# Reading a nanobody interface on a condensation domain

## The surface being covered

The surface covered here is a patch where an exposed strand and the loops at its ends lie beside a helix. It belongs to a condensation domain-containing protein from Gammaproteobacteria, and the chain shown may be one domain of a longer protein. The binder is a nanobody, numbered sequentially along its chain. All structures and outcomes are computed, not measured: a model judged each variant's interface in silico, and real binding remains unknown.

Target sequence: LTPVQHAYLTGRMPGQTLGGVGCHLYQEFEGHCLTASQLEQAITTLLQRHPMLHIAFRPDGQQVWLPQPYWNGVTVHDLRHNDAESRQAYLDALRQRLSHRLLRVEIGETFDFQLTLLPDNRHRLHVNIDLLIIDASSFTLFFDELNALLAGESLPAI

Starting nanobody sequence: QVQLVESGGGSAQPGGSLRLSCAVSGSYYRLNYMGWFRQAPGKQRELVARIEIFGGSTNYADSVKGRFTISRDNGWNTVYLQSNSLKPEDSAVYYCNVEDEDSRRRRVYNYWGQGTQVTVSS

In silico complex, binder last:
Amino acid sequence: LTPVQHAYLTGRMPGQTLGGVGCHLYQEFEGHCLTASQLEQAITTLLQRHPMLHIAFRPDGQQVWLPQPYWNGVTVHDLRHNDAESRQAYLDALRQRLSHRLLRVEIGETFDFQLTLLPDNRHRLHVNIDLLIIDASSFTLFFDELNALLAGESLPAI
Amino acid sequence: QVQLVESGGGSAQPGGSLRLSCAVSGSYYRLNYMGWFRQAPGKQRELVARIEIFGGSTNYADSVKGRFTISRDNGWNTVYLQSNSLKPEDSAVYYCNVEDEDSRRRRVYNYWGQGTQVTVSS
Repeated sequence: LTPVQHAYLTGRMPGQTLGGVGCHLYQEFEGHCLTASQLEQAITTLLQRHPMLHIAFRPDGQQVWLPQPYWNGVTVHDLRHNDAESRQAYLDALRQRLSHRLLRVEIGETFDFQLTLLPDNRHRLHVNIDLLIIDASSFTLFFDELNALLAGESLPAI
Repeated sequence: QVQLVESGGGSAQPGGSLRLSCAVSGSYYRLNYMGWFRQAPGKQRELVARIEIFGGSTNYADSVKGRFTISRDNGWNTVYLQSNSLKPEDSAVYYCNVEDEDSRRRRVYNYWGQGTQVTVSS
């Protein structure tokens, strides 16, 4: 995976509490030949390694650990049939939608992964992660591990 | 397959109004978003307005906020764009777009209309 552009910080200001304050990171990556199944397998492995991905944040600021993380799999946008103008317009609109949305951290929606399929077996990966659960160094570790898993590598035991 | 039929385009004077409609027919899974994009000559196609079908939330380009309103027909697969206070800068081909989601496979497909011309006199 190769970053496409600068990460976006959107939503609320970074905060210590959930009193209407917070923000999330949005990042895009591109590459070739990634399937939704491969991505879902890698993310499932990472969910076992990163307990913070299991947390919901109540309106009063309490954290609740979920036995099953709030994650419904990878949303796949199939643009392979669209012409170039339509693909670019949709990608631009999707970036605006995903980079400016508020994650529903109160139900445990603290991250999201979407995959766009493009002609010639190319893809774009869209990642949202709330800053309540991740900082810059944790983000780097998460993506290094993701890239390693997608390359077929094993990760160290925890 | 999804088919989209746009209508309501045409010519208007500055300050005038047009109402665009887009009717969705054919076979689909679940329409999550419907909206309008536009493309002026020599420019990239841009989002104008979008509505989330089941949540009801709307989103507008800054250039049309307060002037354009997206809505849908209750119980029908038709979306409207009421375009008021039209400016020459609104002249473009307007394209309907729908997102159809196969929830079992978590796949989203994009369908586009053929476009309807809106021309606002300068």

In the starting model, the nanobody's CDR3 runs along the target strand T75 to D78. Binder residues R106 and V108 share backbone hydrogen bonds with V76, and V108 does so with D78 as well. The R106 side chain also reaches target loop residues N72 and G73. Near the target helix, binder E99 meets Y90 and R97, while R50 and Y33 lie against R97. Framework residues F37, Q39, R45, L47 and W112 cover the helix from E85 to A93.

Each variant below was built on the best design so far, called the template.

## CDR3 along the target strand

The first substitution was V108I, in the middle of binder CDR3. It scored above the starting design and became the template. V108 had paired with the backbone of V76 and D78 and rested on H77. I108 kept all of that and added contact with T75. The likely reason is size: isoleucine offers slightly more nonpolar surface than valine.

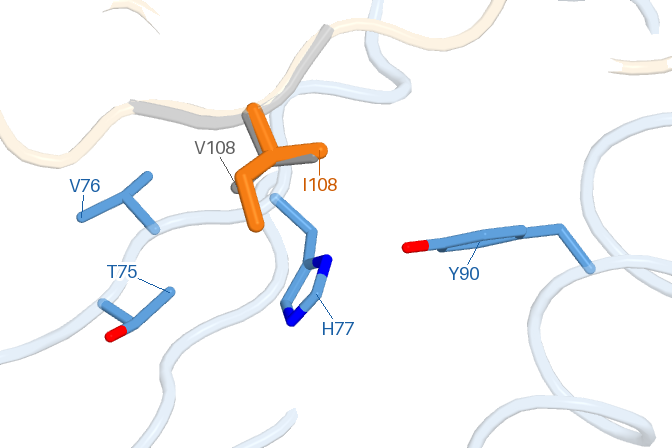
V108I, with the old side chain in gray, the new one in orange and target residues T75, V76, H77 and Y90 in blue. Dashes in these pictures mark polar contacts in a single prediction; the description keeps to bonds found in a majority of the models.

Next came R106Y/Y109N, also in CDR3. The modelled interaction became far weaker, and the template stayed as it was. R106 had bonded to the backbone of N72 and G73 and to T75, while Y109 lay against D78. The variant gave no trustworthy placement, so its new contacts cannot be read. Tyrosine lacks arginine's positive charge and asparagine lacks tyrosine's ring, but the pair does not show which loss mattered.

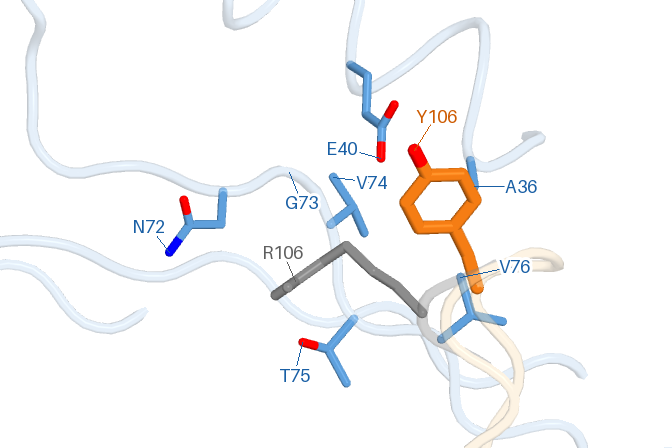
R106Y, laid onto the earlier design's pose, with target residues including N72, G73, T75 and V76.

R107T/Y109F changed the residues on either side of I108. This pair was predicted to boost binding and was carried forward. R107 had touched V76 and formed a salt bridge with D78, but it also sat near the like charge of R80. T107 kept only the V76 contact, and F109 still covered D78. Relief from the repulsion at R80 may have outweighed the lost salt bridge, though the two substitutions were not separated.

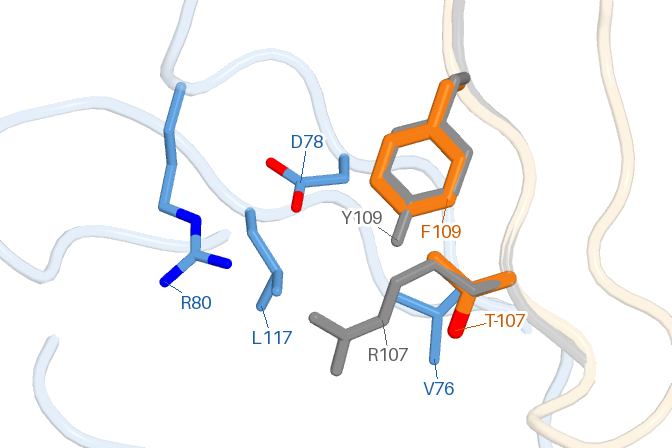
R107T/Y109F, with target residues V76, D78, R80 and L117.

## Around Y90 and R97 on the target helix

Y33I/E99R altered CDR1 and the early part of CDR3 together. The variant scored far below the template and was dropped. Y33 had only grazed R97, whereas E99 hydrogen-bonded to Y90 and formed a salt bridge with R97. No dependable pose emerged. Placing arginine near the target's own R97 would turn attraction into repulsion, a plausible cause, but Y33I changed at the same time.

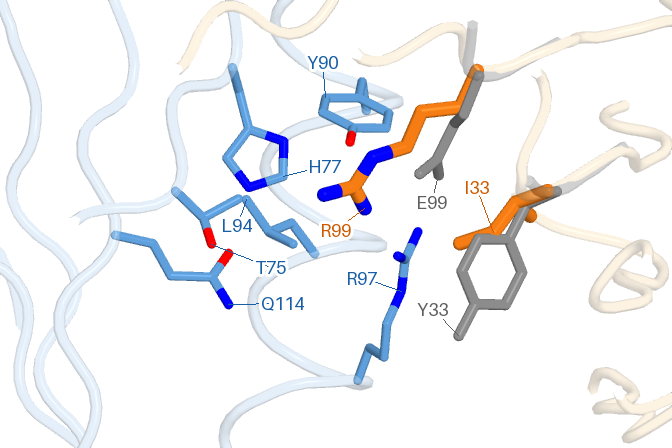
Y33I/E99R, laid onto the earlier design's pose, with target residues including Y90 and R97.

E99D tested a shorter side chain with the same negative charge. It came out about level with the template, which was kept. D99 still touched Y90 but lost both the hydrogen bond and the salt bridge to R97, probably because it is shorter. Elsewhere, W112 gained contact with A89, while L47 lost A93 and N110 lost L79. The prediction therefore did not hinge on that salt bridge.

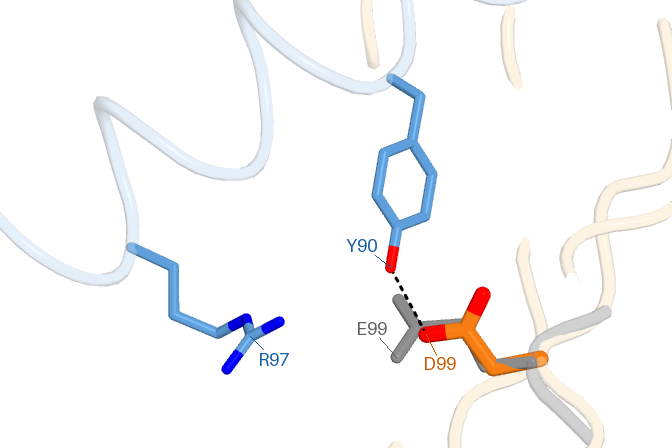
E99D, with target residues Y90 and R97.

## Position 108, beside H77

I108Q exchanged a nonpolar side chain for a polar one of similar size. Predicted binding dropped sharply, and I108 stayed. Q108 kept the backbone hydrogen bonds to V76 and D78 and even touched H77, though contacts from L47 to A93 and N110 to L79 disappeared. Those small losses hardly account for so large a fall. The cost of burying a polar amide is one possible reason.

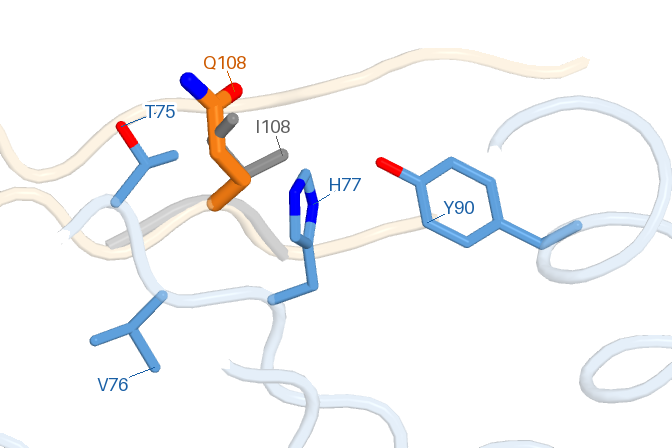
I108Q, with target residues T75, V76, H77 and Y90.

## From the N72 loop to R97

Y33V/E99M/R106K spread its changes across CDR1 and CDR3. The combination scored below the template and was not kept. K106 held every contact R106 had made, to N72, G73 and V76. V33 lost the faint touch on R97, and M99 kept Y90 but gave up its hydrogen bond and the salt bridge to R97. R50 and L47 also lost contacts, with R97 and A93. Losing the negative charge beside R97 may have contributed, but the trio cannot assign blame.

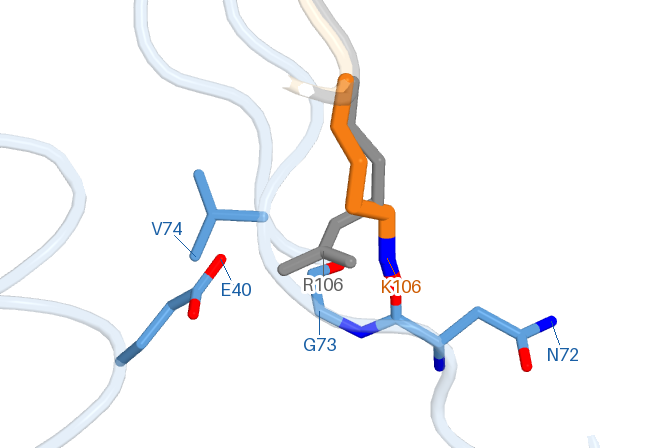
R106K, with target residues E40, N72, G73 and V74.

## The 107 to 109 stretch of CDR3

T107E/I108V/F109Y rewrote three neighbouring residues. The modelled interaction weakened greatly, leaving the template unchanged. T107 had rested on V76, I108 had paired with the strand and F109 had covered D78; the variant had no reliable pose to compare. A negative charge at 107, close to the target's D78, is a reasonable suspect, though not an isolated one.

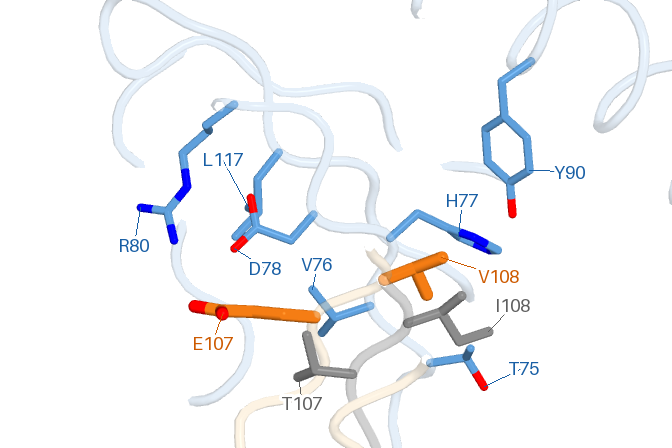
T107E/I108V, laid onto the earlier design's pose, with target residues including V76, D78 and R80.

D100E/T107K/I108V put a positive charge at 107 instead. It too fell far below the template and was discarded. D100 had made no steady contact with the target, so the more telling changes are probably those at 107 and 108. Lysine would bring back a positive charge near R80, but without a credible pose this remains a guess.

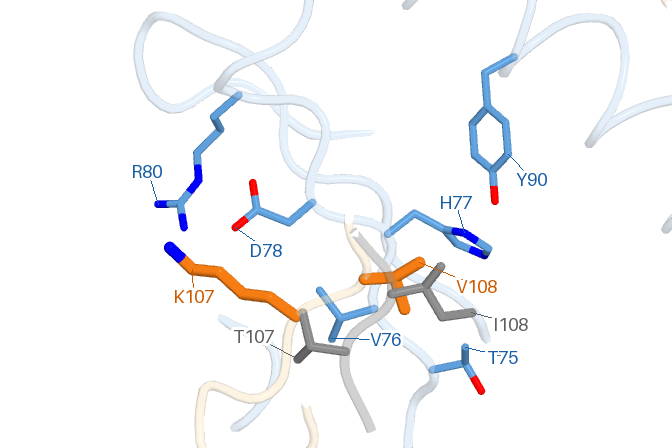
T107K/I108V, laid onto the earlier design's pose, with target residues including V76, D78 and R80.

E99R/T107D changed the charge at both ends of the CDR3 contact. Binding was predicted to diminish severely, and neither substitution was retained. E99 had met Y90 and R97, and T107 had touched V76; no firm placement replaced them. Both changes could set like charges against each other, arginine near R97 and aspartate near D78, and their effects cannot be separated.

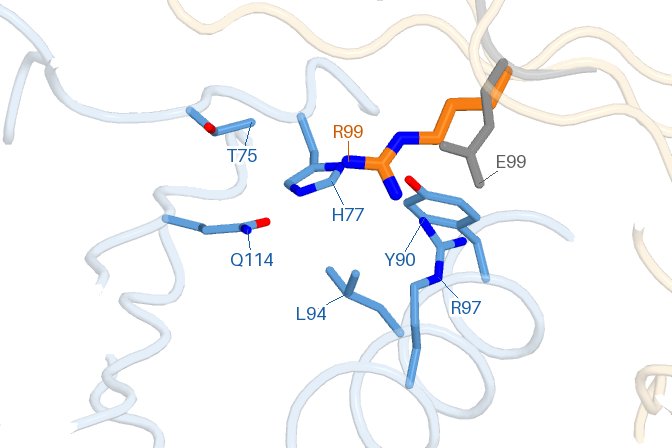
E99R, laid onto the earlier design's pose, with target residues including Y90 and R97.

F109Y restored the starting residue at 109 and changed nothing else. The score was essentially unchanged, so F109 remained. Both side chains lay against D78. The ring appears to be what matters here, with the added hydroxyl making little difference.

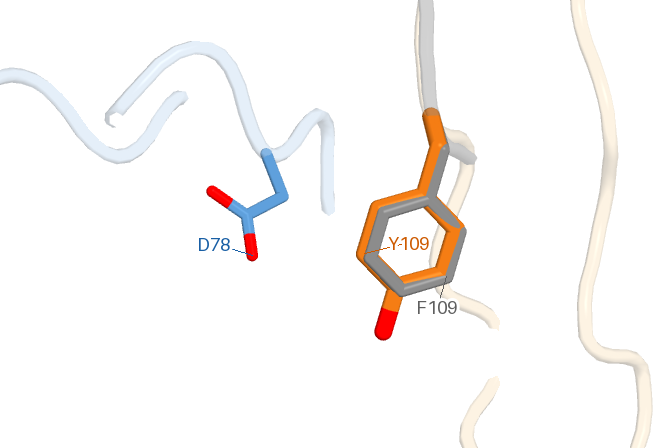
F109Y, with target residue D78.

I108E placed a negative charge in the middle of the strand pairing. On its own, it made the modelled interaction far weaker, and the template held. I108 had shared backbone hydrogen bonds with V76 and D78; E108 had no confident arrangement. Charge is a poor replacement for a nonpolar side chain in a close contact, and D78 nearby is also negative.

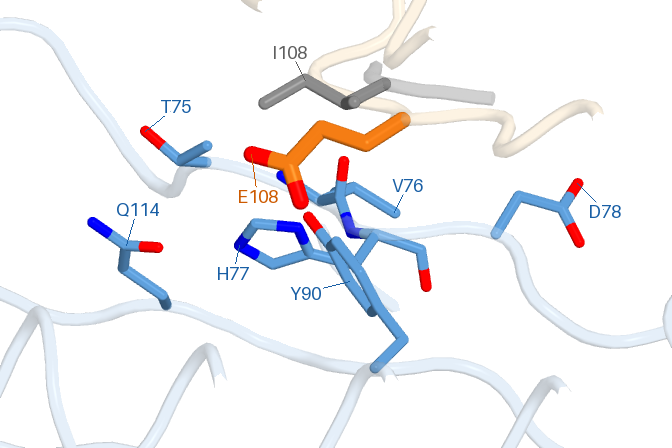
I108E, laid onto the earlier design's pose, with target residues including V76, H77 and D78.

N97W/R106Y/F109R combined a bulky ring at 97 with two changes farther along CDR3. The variant scored far below the template and went no further. N97 had merely brushed Y90, while R106 held N72, G73 and V76 and F109 covered D78. The pose was again too uncertain to interpret. Losing arginine's charge at 106 and the ring at 109 may both have hurt.

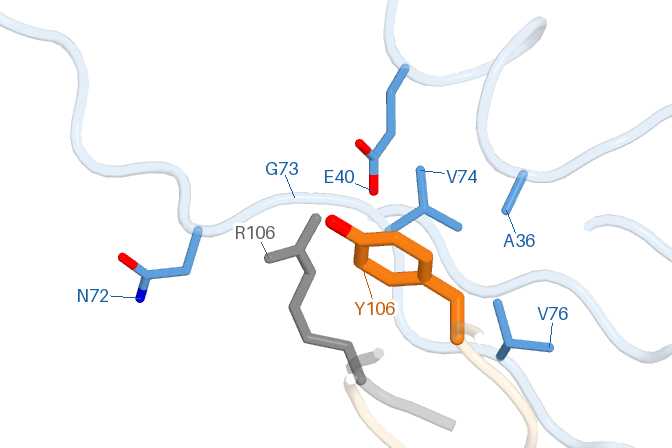
R106Y, laid onto the earlier design's pose, with target residues including N72, G73 and V76.

## CDR1 and the far end of CDR3

N32D/S103P/N110V touched CDR1 and two places in CDR3. It scored above the template and replaced it. Neither residue 32 nor residue 103 steadily contacted the target, before or after. V110 kept N110's contacts with L79 and Y90 and its backbone's hydrogen bond to N82. W112 gained a hydrogen bond to N82, while E99 lost its salt bridge with R97. These contacts do not clearly explain the gain, and the three substitutions share the credit.

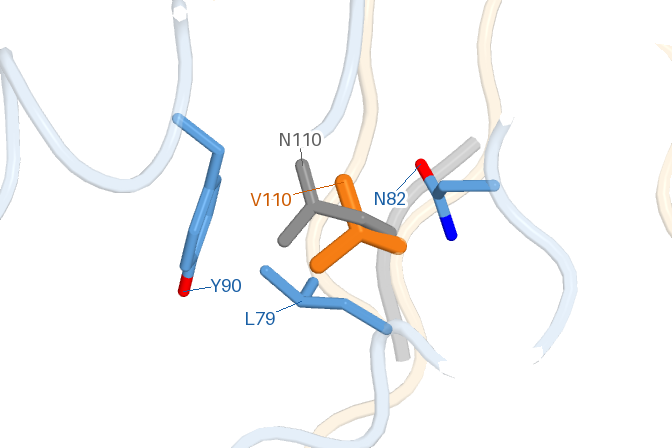
N110V, with target residues L79, N82 and Y90.

## CDR2 beside R97

R50Y removed a positive charge facing the target's R97. The result was about even with the template, which was kept. R50 had lain against R97 despite the like charge, whereas Y50 scarcely reached it. Y33 regained contact with R97, and E99 recovered its hydrogen bond to Y90 and its salt bridge to R97. Less repulsion and less direct contact may simply have offset each other.

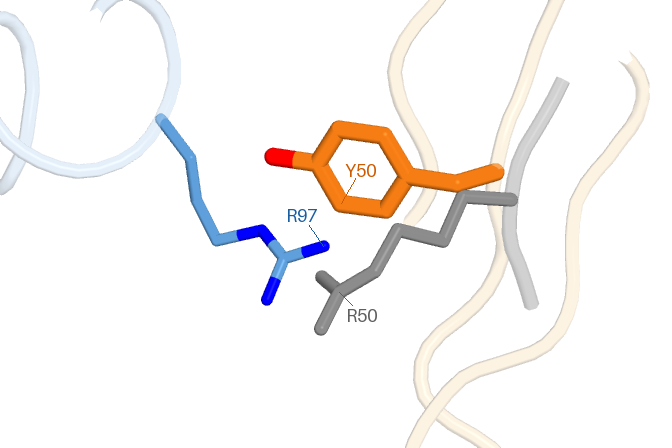
R50Y, with target residue R97.

## Strand pairing and the D78 contact

I108V/F109R returned valine to 108 and put a positive charge at 109. The pair was predicted to diminish binding, and the template stood. V108 kept its backbone hydrogen bonds to V76 and D78, but R109 only skimmed D78 despite the opposite charge. The lost aromatic surface probably mattered, alongside the smaller side chain at 108.

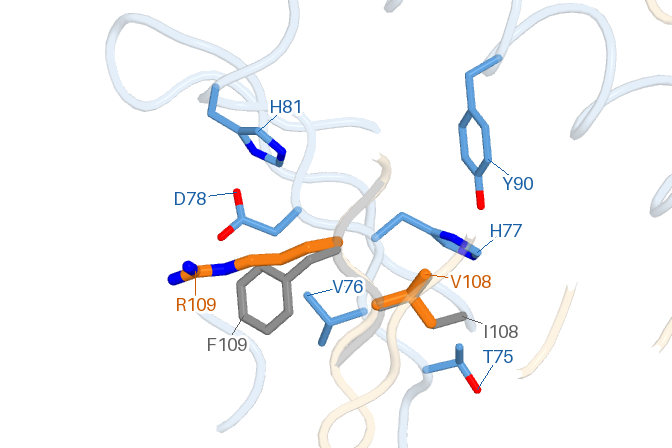
I108V/F109R, with target residues including V76, H77 and D78.

## The design that remained

The overall best is the template set by N32D/S103P/N110V, which also carries V108I, R107T and Y109F. It scored far above the starting design, and its modelled pose is confident.

Final nanobody sequence: QVQLVESGGGSAQPGGSLRLSCAVSGSYYRLDYMGWFRQAPGKQRELVARIEIFGGSTNYADSVKGRFTISRDNGWNTVYLQSNSLKPEDSAVYYCNVEDEDPRRRTIFVYWGQGTQVTVSS

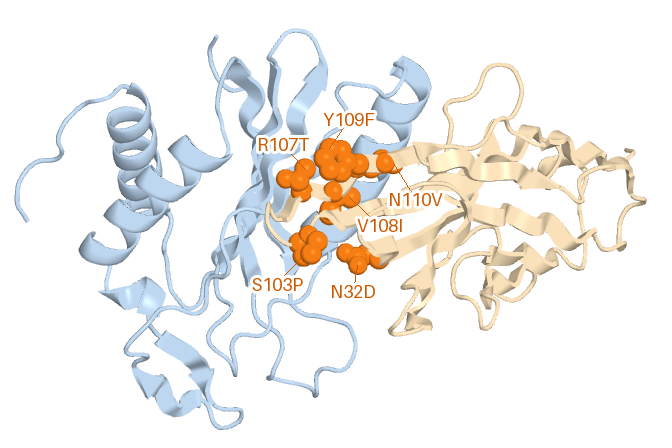
The whole final complex, with the target in pale blue, the binder in pale orange and the side chains that differ from the start as orange spheres.

## What this surface wants from a binder

The predictions favor a CDR3 that pairs with the target strand through its backbone and presents suitable side chains along it. Position 108 gives the clearest lesson: it wants a nonpolar, branched side chain, with isoleucine ahead of valine. Glutamine and glutamate each failed alone, and glutamine did so with the backbone pairing intact, so that pairing is not enough.

Position 109 favors an aromatic ring over D78, and phenylalanine and tyrosine are nearly interchangeable. Asparagine and arginine appeared there only in losing combinations. At 107, small, neutral threonine is the safer choice beside V76, since glutamate, lysine and aspartate all featured in steep losses, though never alone.

At 106, arginine suits the N72 and G73 loop. Lysine can copy its contacts, but its own effect is unresolved, and tyrosine appeared only in failed groups. Near Y90 and R97, position 99 accepts glutamate or aspartate; arginine is best avoided, with the caution that it was never tested alone. Position 50 tolerates arginine or tyrosine. Valine at 110 fits against L79 and Y90, but its separate benefit is unknown.

The framework residues F37, Q39, R45, L47 and W112 support the helix side of the interface. They were never varied, so keeping them is prudent rather than proven.